# Side-chain changes in an antibody Fv against a Drosophila DUF4806 protein

The target is a DUF4806 domain-containing protein from Drosophila.

Target sequence: MVALRSEIGSIKAKVCGEIRKPKVVLPCPPLTTIEELDHFEHSLQEESFFKNVIAELMMSGEKAFDKWIRSSWRSIVSDEVARQCSWRGTEEKKCIRGLRVTLAIRTGFKERFSLEDADFDRITQKFFQYAQDRV

Starting Fv, numbered sequentially along each chain: VH: QVQLVQSGAEVKKPGSSVKVSCKASGYTFSSYYIHWVRQAPGQGLEWMGEIDAKYNERDYNQRFKGRVTITADESTSTAYMELSSLRSEDTAVYYCARAINLNNDILDIWGQGTLVTVSS VL: DIVMTQTPLSLSVTPGQPASISCRSSQSIDITPTISLLHWYLQKPGQSPQLLIYEASKRFSGVPDRFSGSGSGTDFTLKISRVEAEDVGVYYCMQTLFLPPTFGQGTKLEIK

Modelled complex:
């Protein structure tokens, strides 16, 4: 039996670079294509994976809820993916509103800050609305 | 010419409701958000809520939640704001305003305002 | 709610002289490192508000270039390089990052 140690966590920390603690289930690097986002979305159908994503997002020490929401999105999607998405979607942009990743981030937000769905939804909408200006 | 024309002034008793209309012309109504902003006499501006007329989705200032209803009728290019359970402090000029296309933050066209006076 | 604090609340200016209005938010209203969701409106006497500046520094179409906006984070400034008689009214800053959007209390500009 291989001795159970935490060395796996230190290897993942090396791959993720600047982050002090390793990302266990979050994508590293953040997702770079819509196809990768769709694959991640499928993985979130598994409840244990869904809960692990929430738990990892909640490890953030960010105290400002708007910055927490934006950093949570940036830890999962690149700006290139973000500019191909919008809250309600279009003919050219993927709808974010109904995704399980959106539900996961919202769940962590509400547990952390005890604020309303509308507060989360507005910041998320602005994050995607201004994605082109970050590229 | 793009404009928003609002319904006329109203005098109301406490406890009643008011419904202000805002008729849009000169542009594609459903392509733009409509916001509602009020101004008590001698006071500043207060945001009440917004509607995405295309998808009939609304956001409200929480201080008015339960009393304000914002609706839109695409067939008549008209938005409405209804405020219920009126109090004397609801005496104000009520404005509708259009957001710039593709940006729901920036209000480029304003209606003329509707004075609602609440007195017993 | 995000509090927007304007200073001064009242300003009396000789025509041709500059004017400056400050707006401070209770927390940062930046959505990107280069974009702040801070907008400026002018309400002339007896009129509805009109847009002057959006996203802190962008002049709306038809607004004279004597109006300029600057700032980021929590501190913003509207400047009028040479005040004219038609500039009389109340100036409001507005943040739109957080729900609800909120206005400053207004700055009344008068000609002396």
């Amino acid at each position: 039996m291989v001795a159970l140690r935490s060395e796996i966590g230190s290897i993942k920390a090396k791959v993720c670079g600047e982050i002090r603690k390793p990302k266990v289930v979050l994508p590293c690097p953040p997702l770079t294509t819509i196809e990768e986002l769709d694959h991640f979305e499928h993985s979130l159908q598994e409840e244990s994976f869904f809960k692990n994503v929430i738990a990892e997002l909640m490890m953030s020490g960010e105290k400002a809820f708007d910055k927490w929401i934006r950093s949570s999105w940036r830890s999962i999607v690149s700006d290139e993916v973000a500019r191909q998405c919008s809250w309600r979607g279009t003919e050219e942009k993927k709808c974010i509103r109904g995704l399980r990743v959106t539900l996961a981030i919202r769940t962590g937000f509400k547990e952390r800050f005890s604020l309303e769905d509308a507060d989360f939804d507005r910041i998320t909408q602005k994050f995607f609305q201004y994605a082109q200006d970050r590229v | 010419q793009v404009q928003l024309v609002q319904s006329g002034a109203e005098v109301k008793k406490p406890g009643s409701s008011v419904k202000v209309s805002c008729k849009a012309s000169g542009y594609t109504f459903s392509s733009y958000y409509i916001h509602w902003v009020r101004q008590a006499p001698g006071q500043g501006l207060e945001w009440m809520g917004e509607i995405d007329a295309k998808y009939n989705e609304r956001d409200y200032n929480q201080r008015f939640k339960g009393r304000v209803t914002i609706t839109a009728d695409e067939s008549t290019s008209t938005a409405y704001m209804e405020l219920s359970s009126l109090r004397s402090e609801d005496t104000a000029v009520y404005y509708c305003a259009r957001a710039i296309n593709l940006n729901n933050d920036i209000l480029d066209i304003w209606g003329q305002g509707t004075l609602v006076t609440v007195s017993s | 709610d995000i509090v927007m604090t304007q200073t001064p609340l009242s300003l009396s200016v000789t025509p041709g002289q500059p004017a400056s209005i400050s707006c401070r938010s209770s927390q940062s209203i930046d959505i990107t490192p280069t974009i702040s969701l801070l907008h400026w409106y002018l309400q002339k006497p007896g009129q509805s508000p009109q847009l002057l500046i959006y996203e802190a520094s962008k002049r709306f179409s038809g607004v004279p270039d004597r109006f300029s906006g600057s700032g980021s984070g929590t501190d913003f400034t509207l400047k009028i390089s040479r005040v004219e008689a038609e500039d009389v009214g109340v100036y409001y800053c507005m943040q739109t990052l957080f729900l609800p959007p909120t206005f400053g209390q207004g700055t009344k500009l008068e000609i002396k």

All structures and binding effects described here come from computation rather than measurement.

## 1. Light-chain Thr32Asp

Light-chain Thr32, in CDR-L1, rests against target Arg134. The variant with aspartate here ranks better than the starting design and becomes the incumbent.

Asp32 keeps that contact, and the light-chain Ile31 backbone gains a hydrogen bond to target Arg70. Light-chain Glu55 loses its hydrogen bond to target Tyr130 and now lies near the like charge of target Asp133. The improvement probably comes from placing a negative charge beside arginine.

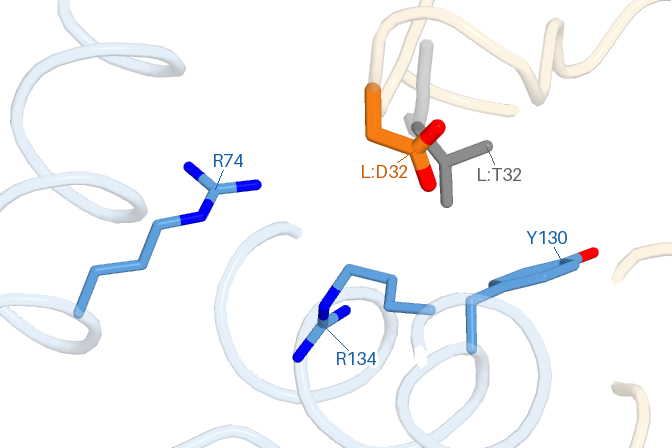
Light-chain Thr32Asp, with the old side chain gray, the new one orange, and target Arg74, Tyr130 and Arg134 blue. These views use one predicted model apiece and draw its polar contacts as dashes; the discussion ignores those that don't recur across predictions.

## 2. Heavy-chain Leu102Tyr / light-chain Leu97Phe

Heavy-chain Leu102, in CDR-H3, only grazes target Gln129. Light-chain Leu97, in CDR-L3, lies against target Ile123 and Lys126, while its backbone hydrogen-bonds to target Arg122. With both made aromatic, predicted binding is greatly reduced, and the incumbent stays.

Tyr102 remains peripheral, whereas Phe97 keeps the leucine's contacts and also reaches target Asp66. A ring crowded against that carboxylate may be unfavorable, although either change could be responsible.

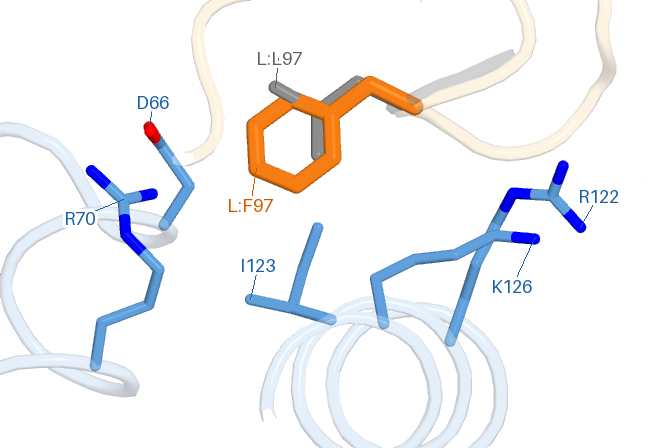
Light-chain Leu97Phe among target Asp66, Arg122, Ile123 and Lys126.

## 3. Heavy-chain Asp52Phe/Tyr55Asp

Both CDR-H2 residues lie against target Arg88: Asp52 forms a salt bridge with it, and Tyr55 hydrogen-bonds to its backbone. The variant scores above the incumbent, and both changes are carried forward.

Phe52 now covers Arg88, while Asp55 forms salt bridges with target Arg88 and Arg97. Ring and acid have in effect traded places. The likely benefit is an acid that reaches both arginines with aromatic packing preserved, but neither change can be credited alone.

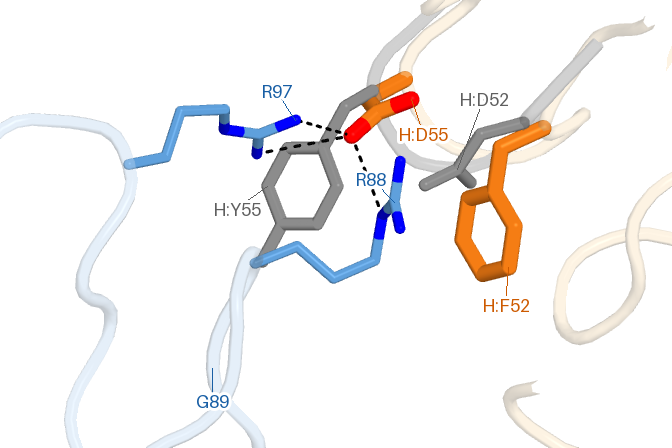
Heavy-chain Asp52Phe/Tyr55Asp beside target Arg88, Gly89 and Arg97.

## 4. Light-chain Glu55Val/Leu97Val

Glu55, in CDR-L2, touches target Tyr130 and sits close to target Asp133. Leu97 touches target Ile123 and bonds through its backbone to target Arg122. The double valine variant is predicted to bind better and replaces the incumbent.

Val55 only brushes Tyr130, and Val97 retains just the backbone bond. Since packing decreases, relief of the repulsion between Glu55 and Asp133 is a plausible explanation, though the smaller residue at 97 may also contribute.

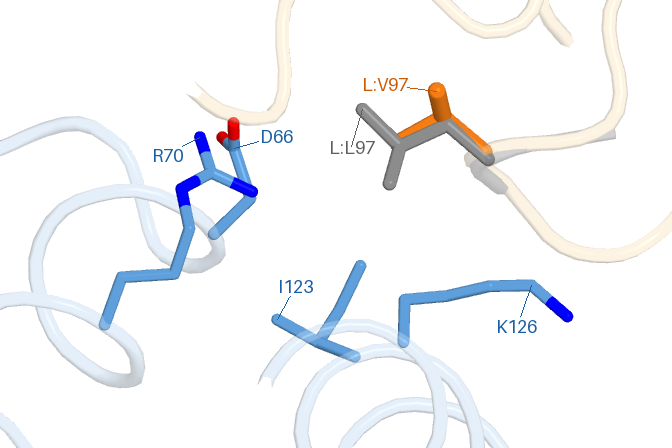
Light-chain Leu97Val with target Asp66, Arg70, Ile123 and Lys126.

## 5. Heavy-chain Ser31Asn / light-chain Ile31Phe

Heavy-chain Ser31, in CDR-H1, has no lasting contact with the target. Light-chain Ile31 leans on target Tyr130, with its backbone bonded to target Arg70. This variant ranks far worse and is dropped.

Asn31 stays unengaged. Phe31 keeps the backbone bond but leaves Tyr130 for target Arg70, Ile123, Lys126 and Phe127. Meanwhile heavy-chain Asp105 loses its salt bridge to target Arg122 and its packing against Lys126. The ring may win its new contacts by disturbing more valuable ones nearby.

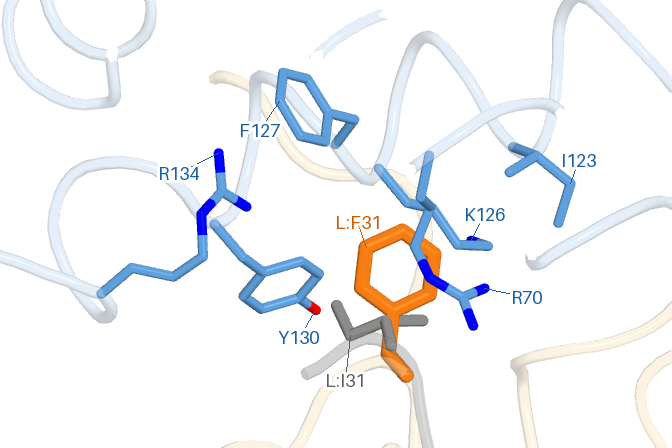
Light-chain Ile31Phe among target Arg70, Ile123, Lys126, Phe127 and Tyr130.

## 6. Heavy-chain Phe52Leu/Glu57Asp

Phe52 covers target Arg88. Glu57, also in CDR-H2, pairs with target Arg88 and Arg97 and hydrogen-bonds to target Trp87. Predicted binding is reduced, so the incumbent stands.

Both new residues lie against Arg88, and Asp57 preserves the salt bridges. However, the Trp87 bond disappears, as does a salt bridge between heavy-chain Glu50 and target Arg122. The shorter reach of aspartate, the loss of a flat ring against arginine, or both may account for the decline.

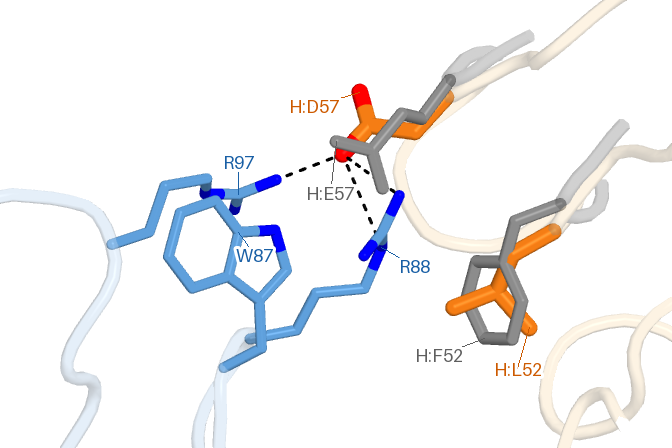
Heavy-chain Phe52Leu/Glu57Asp beside target Trp87, Arg88 and Arg97.

## 7. Light-chain Thr96Glu

Thr96, in CDR-L3, meets the target through a backbone hydrogen bond to Arg122. With glutamate here, the variant scores far below the incumbent and is set aside.

The new contacts look attractive: Glu96 keeps the backbone bond, forms a salt bridge with target Lys126 and hydrogen-bonds to target Tyr130. Yet heavy-chain Asn103, Asn104 and Glu57 lose their hydrogen bonds to target Tyr130, Lys126 and Trp87, respectively. Glutamate seems to compete for partners that CDR-H3 already serves, and may also pay a price for shedding water.

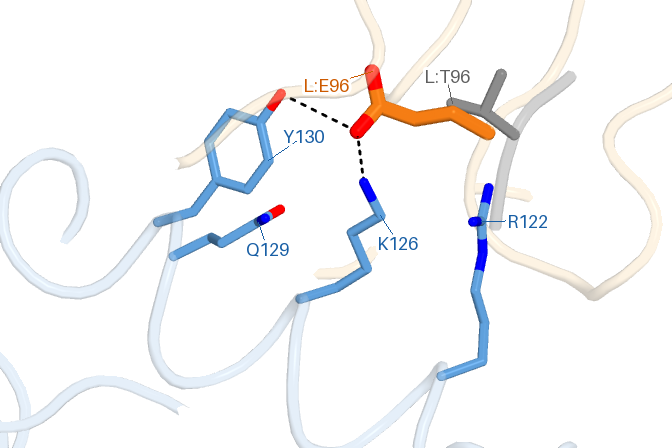
Light-chain Thr96Glu with target Arg122, Lys126, Gln129 and Tyr130.

## 8. Heavy-chain Asn103Phe

Asn103, in CDR-H3, hydrogen-bonds to target Tyr130. The change is predicted to be tolerated, with no clear advantage, and the incumbent remains.

Phe103 lies against target Gln129 and Tyr130, heavy-chain Asn104 gains a bond to Gln129, and light-chain Val55 settles onto Tyr130. In return, heavy-chain Tyr33 loses its bond to target Gln125, and heavy-chain Asp105 its links to target Arg122 and Gln129. Gains and losses apparently cancel.

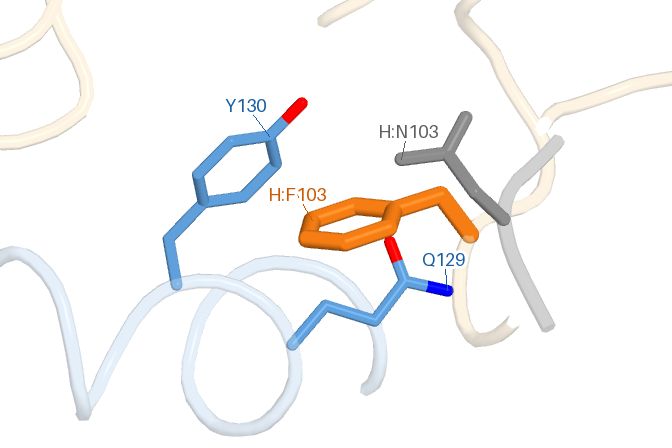
Heavy-chain Asn103Phe beside target Gln129 and Tyr130.

## 9. Heavy-chain Tyr33Asp/Asp105Trp

Tyr33, in CDR-H1, hydrogen-bonds to target Arg88 and Gln125. Asp105, in CDR-H3, forms salt bridges with target Arg122 and Lys126 and hydrogen bonds with target Gln129 and Tyr130. Together the changes are predicted to be severely damaging, and neither is kept.

The variant cannot be placed reliably on the target, so its contacts are unknown. Replacing a small, well-connected acid with a bulky neutral ring is probably costly, and losing the tyrosine may add to the harm.

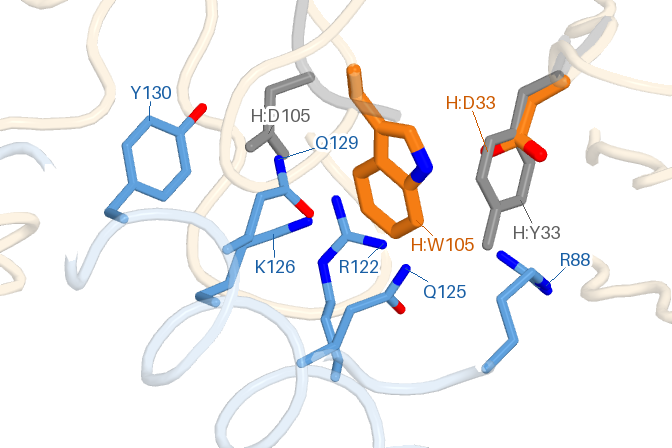
Heavy-chain Tyr33Asp/Asp105Trp laid onto the incumbent's pose, with target Arg88, Arg122, Gln125, Lys126 and Tyr130.

## 10. Heavy-chain Ile106Phe / light-chain Leu99Trp

Heavy-chain Ile106, in CDR-H3, skims target Tyr130, and light-chain Leu99, in CDR-L3, rests on target Ala118. The variant is predicted to bind far worse and is discarded.

Phe106 remains marginal, while Trp99 moves from Ala118 onto target Arg122. That arginine switches its salt bridge from heavy-chain Glu50 to heavy-chain Asp59, and heavy-chain Glu57 loses target Trp87 and Arg97. The large indole may be rearranging the charged network, although its effect is not isolated.

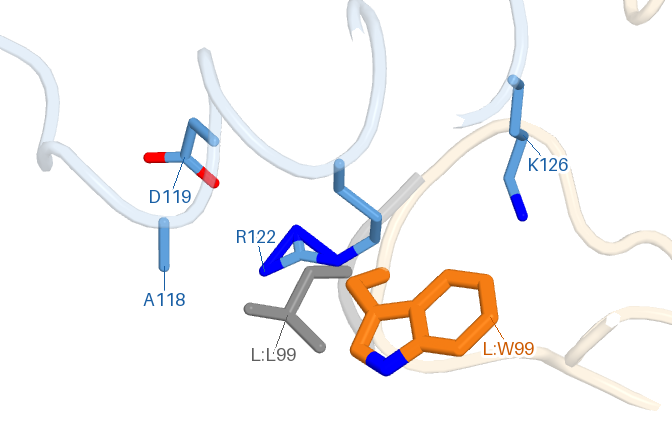
Light-chain Leu99Trp with target Ala118, Asp119, Arg122 and Lys126.

## 11. Light-chain Phe98Val

Phe98, in CDR-L3, spans target Phe65, Asp66 and Ile123. The valine variant ranks worse, so phenylalanine stays.

Val98 reaches only Phe65, although light-chain Leu99 gains contact with target Arg122. Valine is probably too small to cover this largely hydrophobic patch.

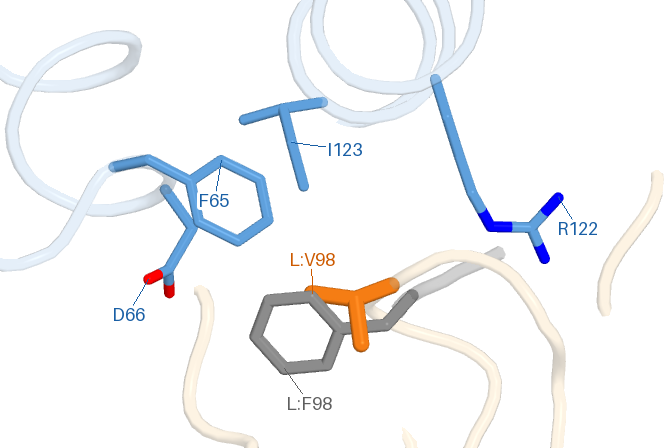
Light-chain Phe98Val beside target Phe65, Asp66, Arg122 and Ile123.

## 12. Heavy-chain Tyr33Leu/Phe52Leu

Tyr33 hydrogen-bonds to target Arg88 and Gln125, and Phe52 lies against the same arginine. With leucine at both positions, the variant scores far below the incumbent, which is retained.

Leu52 still contacts Arg88, but Leu33 scarcely reaches it and has no hydroxyl to offer. Heavy-chain Glu50, Glu57 and Asn104 also lose their links to target Arg122, Trp87 and Lys126, respectively. Removing the rings appears to loosen the surrounding polar network.

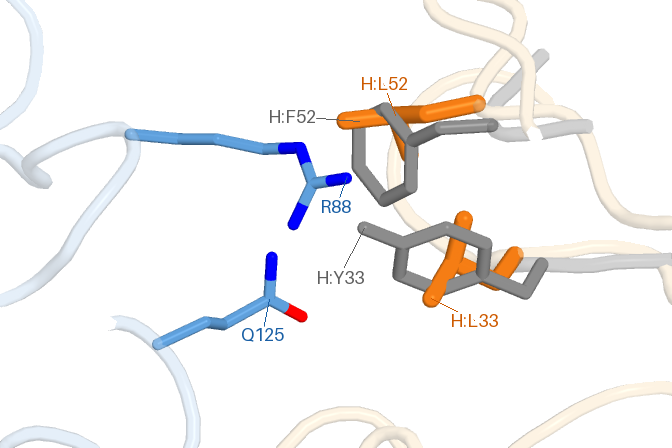
Heavy-chain Tyr33Leu/Phe52Leu with target Arg88 and Gln125.

## 13. Heavy-chain Leu102Phe / light-chain Val55Met

Heavy-chain Leu102 makes glancing contact with target Thr90 and Gln129, as light-chain Val55 does with target Tyr130. Predicted binding is essentially unchanged, and the changes are not adopted.

Phe102 stays at the fringe. Met55 reaches target Tyr130 and Asp133, but light-chain Ile35 loses its hold on Tyr130. One nonpolar contact seems simply to replace another, with no charge brought back beside Asp133.

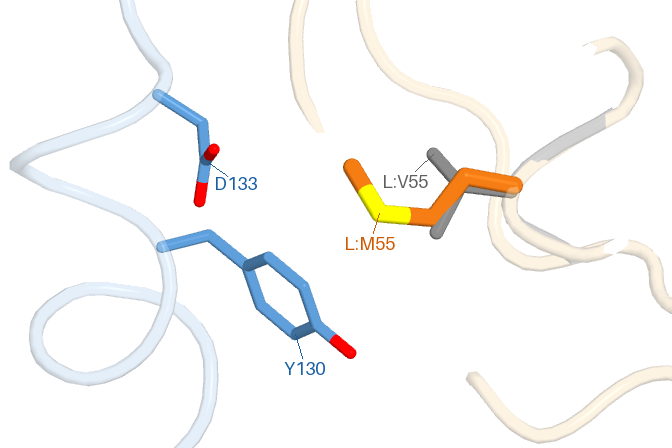
Light-chain Val55Met beside target Tyr130 and Asp133.

## 14. Light-chain Ile35Asn/Phe98Glu

Ile35, in CDR-L1, nestles against target Tyr130, Asp133 and Arg134, while Phe98 covers target Phe65, Asp66 and Ile123. This variant ranks far worse, leaving the incumbent in place.

No dependable model of the complex emerges. Both changes put polar groups where nonpolar packing was, and Glu98 could be repelled by Asp66, but these explanations are conjectural.

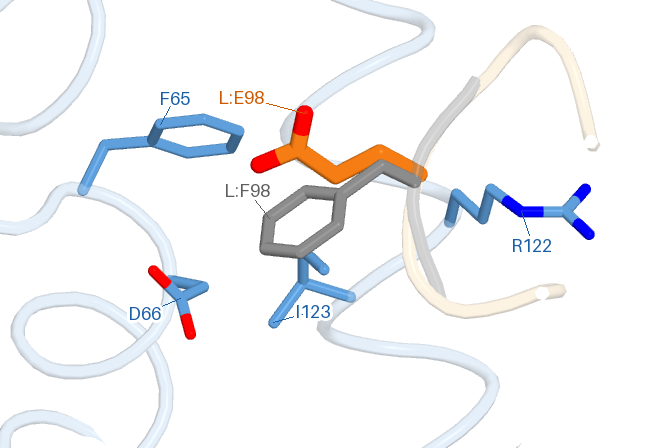
Light-chain Phe98Glu laid onto the incumbent's pose, with target Phe65, Asp66, Arg122 and Ile123.

## 15. Heavy-chain Tyr33Glu / light-chain Asp32Tyr

Heavy-chain Tyr33 bonds to target Arg88 and Gln125. In the incumbent, light-chain Asp32 touches target Arg134 and also forms a salt bridge with target Arg74. Predicted binding is sharply reduced, and the variant is dropped.

Its position on the target is too uncertain to assign contacts. Tyrosine cannot replace the salt bridge, and glutamate may be a poor substitute for Tyr33 despite the nearby arginine. Either loss could dominate.

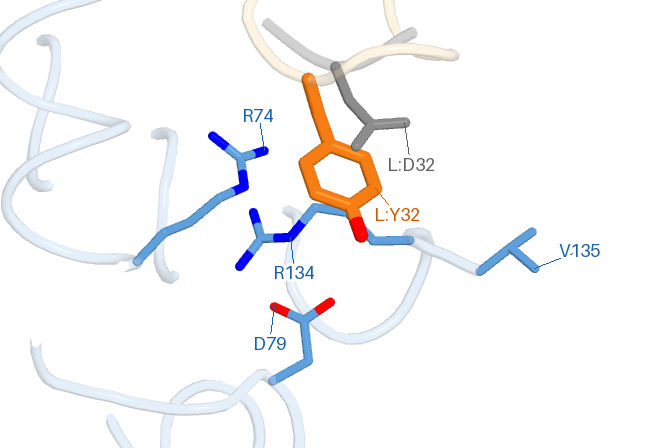
Light-chain Asp32Tyr laid onto the incumbent's pose, with target Arg74, Asp79, Arg134 and Val135.

## 16. Light-chain Leu37Phe

Leu37, in CDR-L1, fits against target Lys126 and Tyr130. This single change is predicted to be strongly damaging and is not kept.

The model yields no trustworthy arrangement, so contacts cannot explain the result. As both side chains are hydrophobic, the likely problem is shape: a rigid ring may not fit the space that leucine fills.

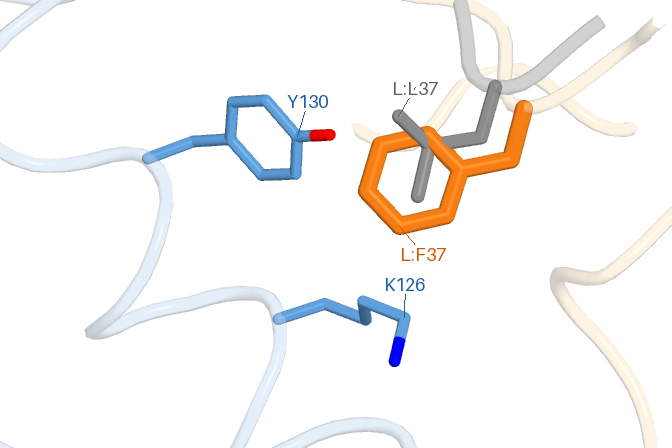
Light-chain Leu37Phe with target Lys126 and Tyr130.

## The resulting design

The best design is variant 4, which combines heavy-chain Asp52Phe/Tyr55Asp with light-chain Thr32Asp/Glu55Val/Leu97Val. It is predicted to bind far better than the start, and its interface is modelled with confidence.

Final Fv: VH: QVQLVQSGAEVKKPGSSVKVSCKASGYTFSSYYIHWVRQAPGQGLEWMGEIFAKDNERDYNQRFKGRVTITADESTSTAYMELSSLRSEDTAVYYCARAINLNNDILDIWGQGTLVTVSS VL: DIVMTQTPLSLSVTPGQPASISCRSSQSIDIDPTISLLHWYLQKPGQSPQLLIYVASKRFSGVPDRFSGSGSGTDFTLKISRVEAEDVGVYYCMQTVFLPPTFGQGTKLEIK

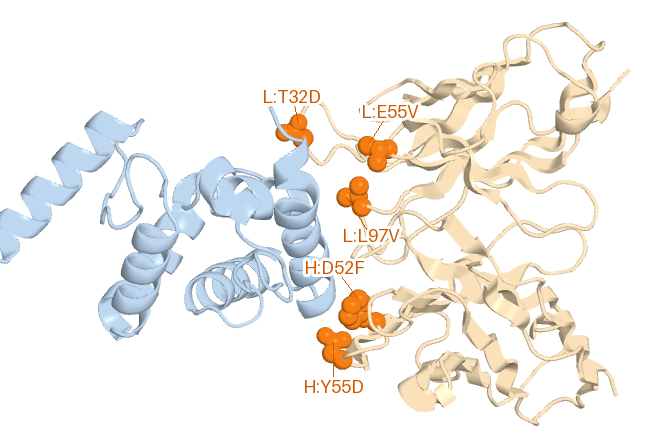
The final complex, with the target pale blue, the binder pale orange and side chains that differ from the start as orange spheres.

## What this target wants from a binder

The predictions favor acids facing the target's basic residues: heavy-chain Asp55 and Glu57 at target Arg88 and Arg97, heavy-chain Glu50 at target Arg122, heavy-chain Asp105 at target Arg122 and Lys126, and light-chain Asp32 at target Arg74. Near target Asp133, they lean toward a neutral residue at light-chain 55.

Aromatic rings are favored at heavy-chain 33 and 52, around target Arg88, and at light-chain 98, over target Phe65 and Ile123. Aliphatic side chains at light-chain 31, 35 and 37 suit the surface around target Tyr130. Single changes support the preferences at light-chain 32, 37 and 98; the others rest on paired changes or modelled contacts.

The predictions argue against an acid at light-chain 96 and against added bulk at light-chain 37 and, less certainly, light-chain 31, 97 and 99. Heavy-chain 102 and 103 appear to accept phenylalanine without gain. Above all, they favor preserving the existing salt bridges and hydrogen bonds of the heavy chain over adding contacts that displace them.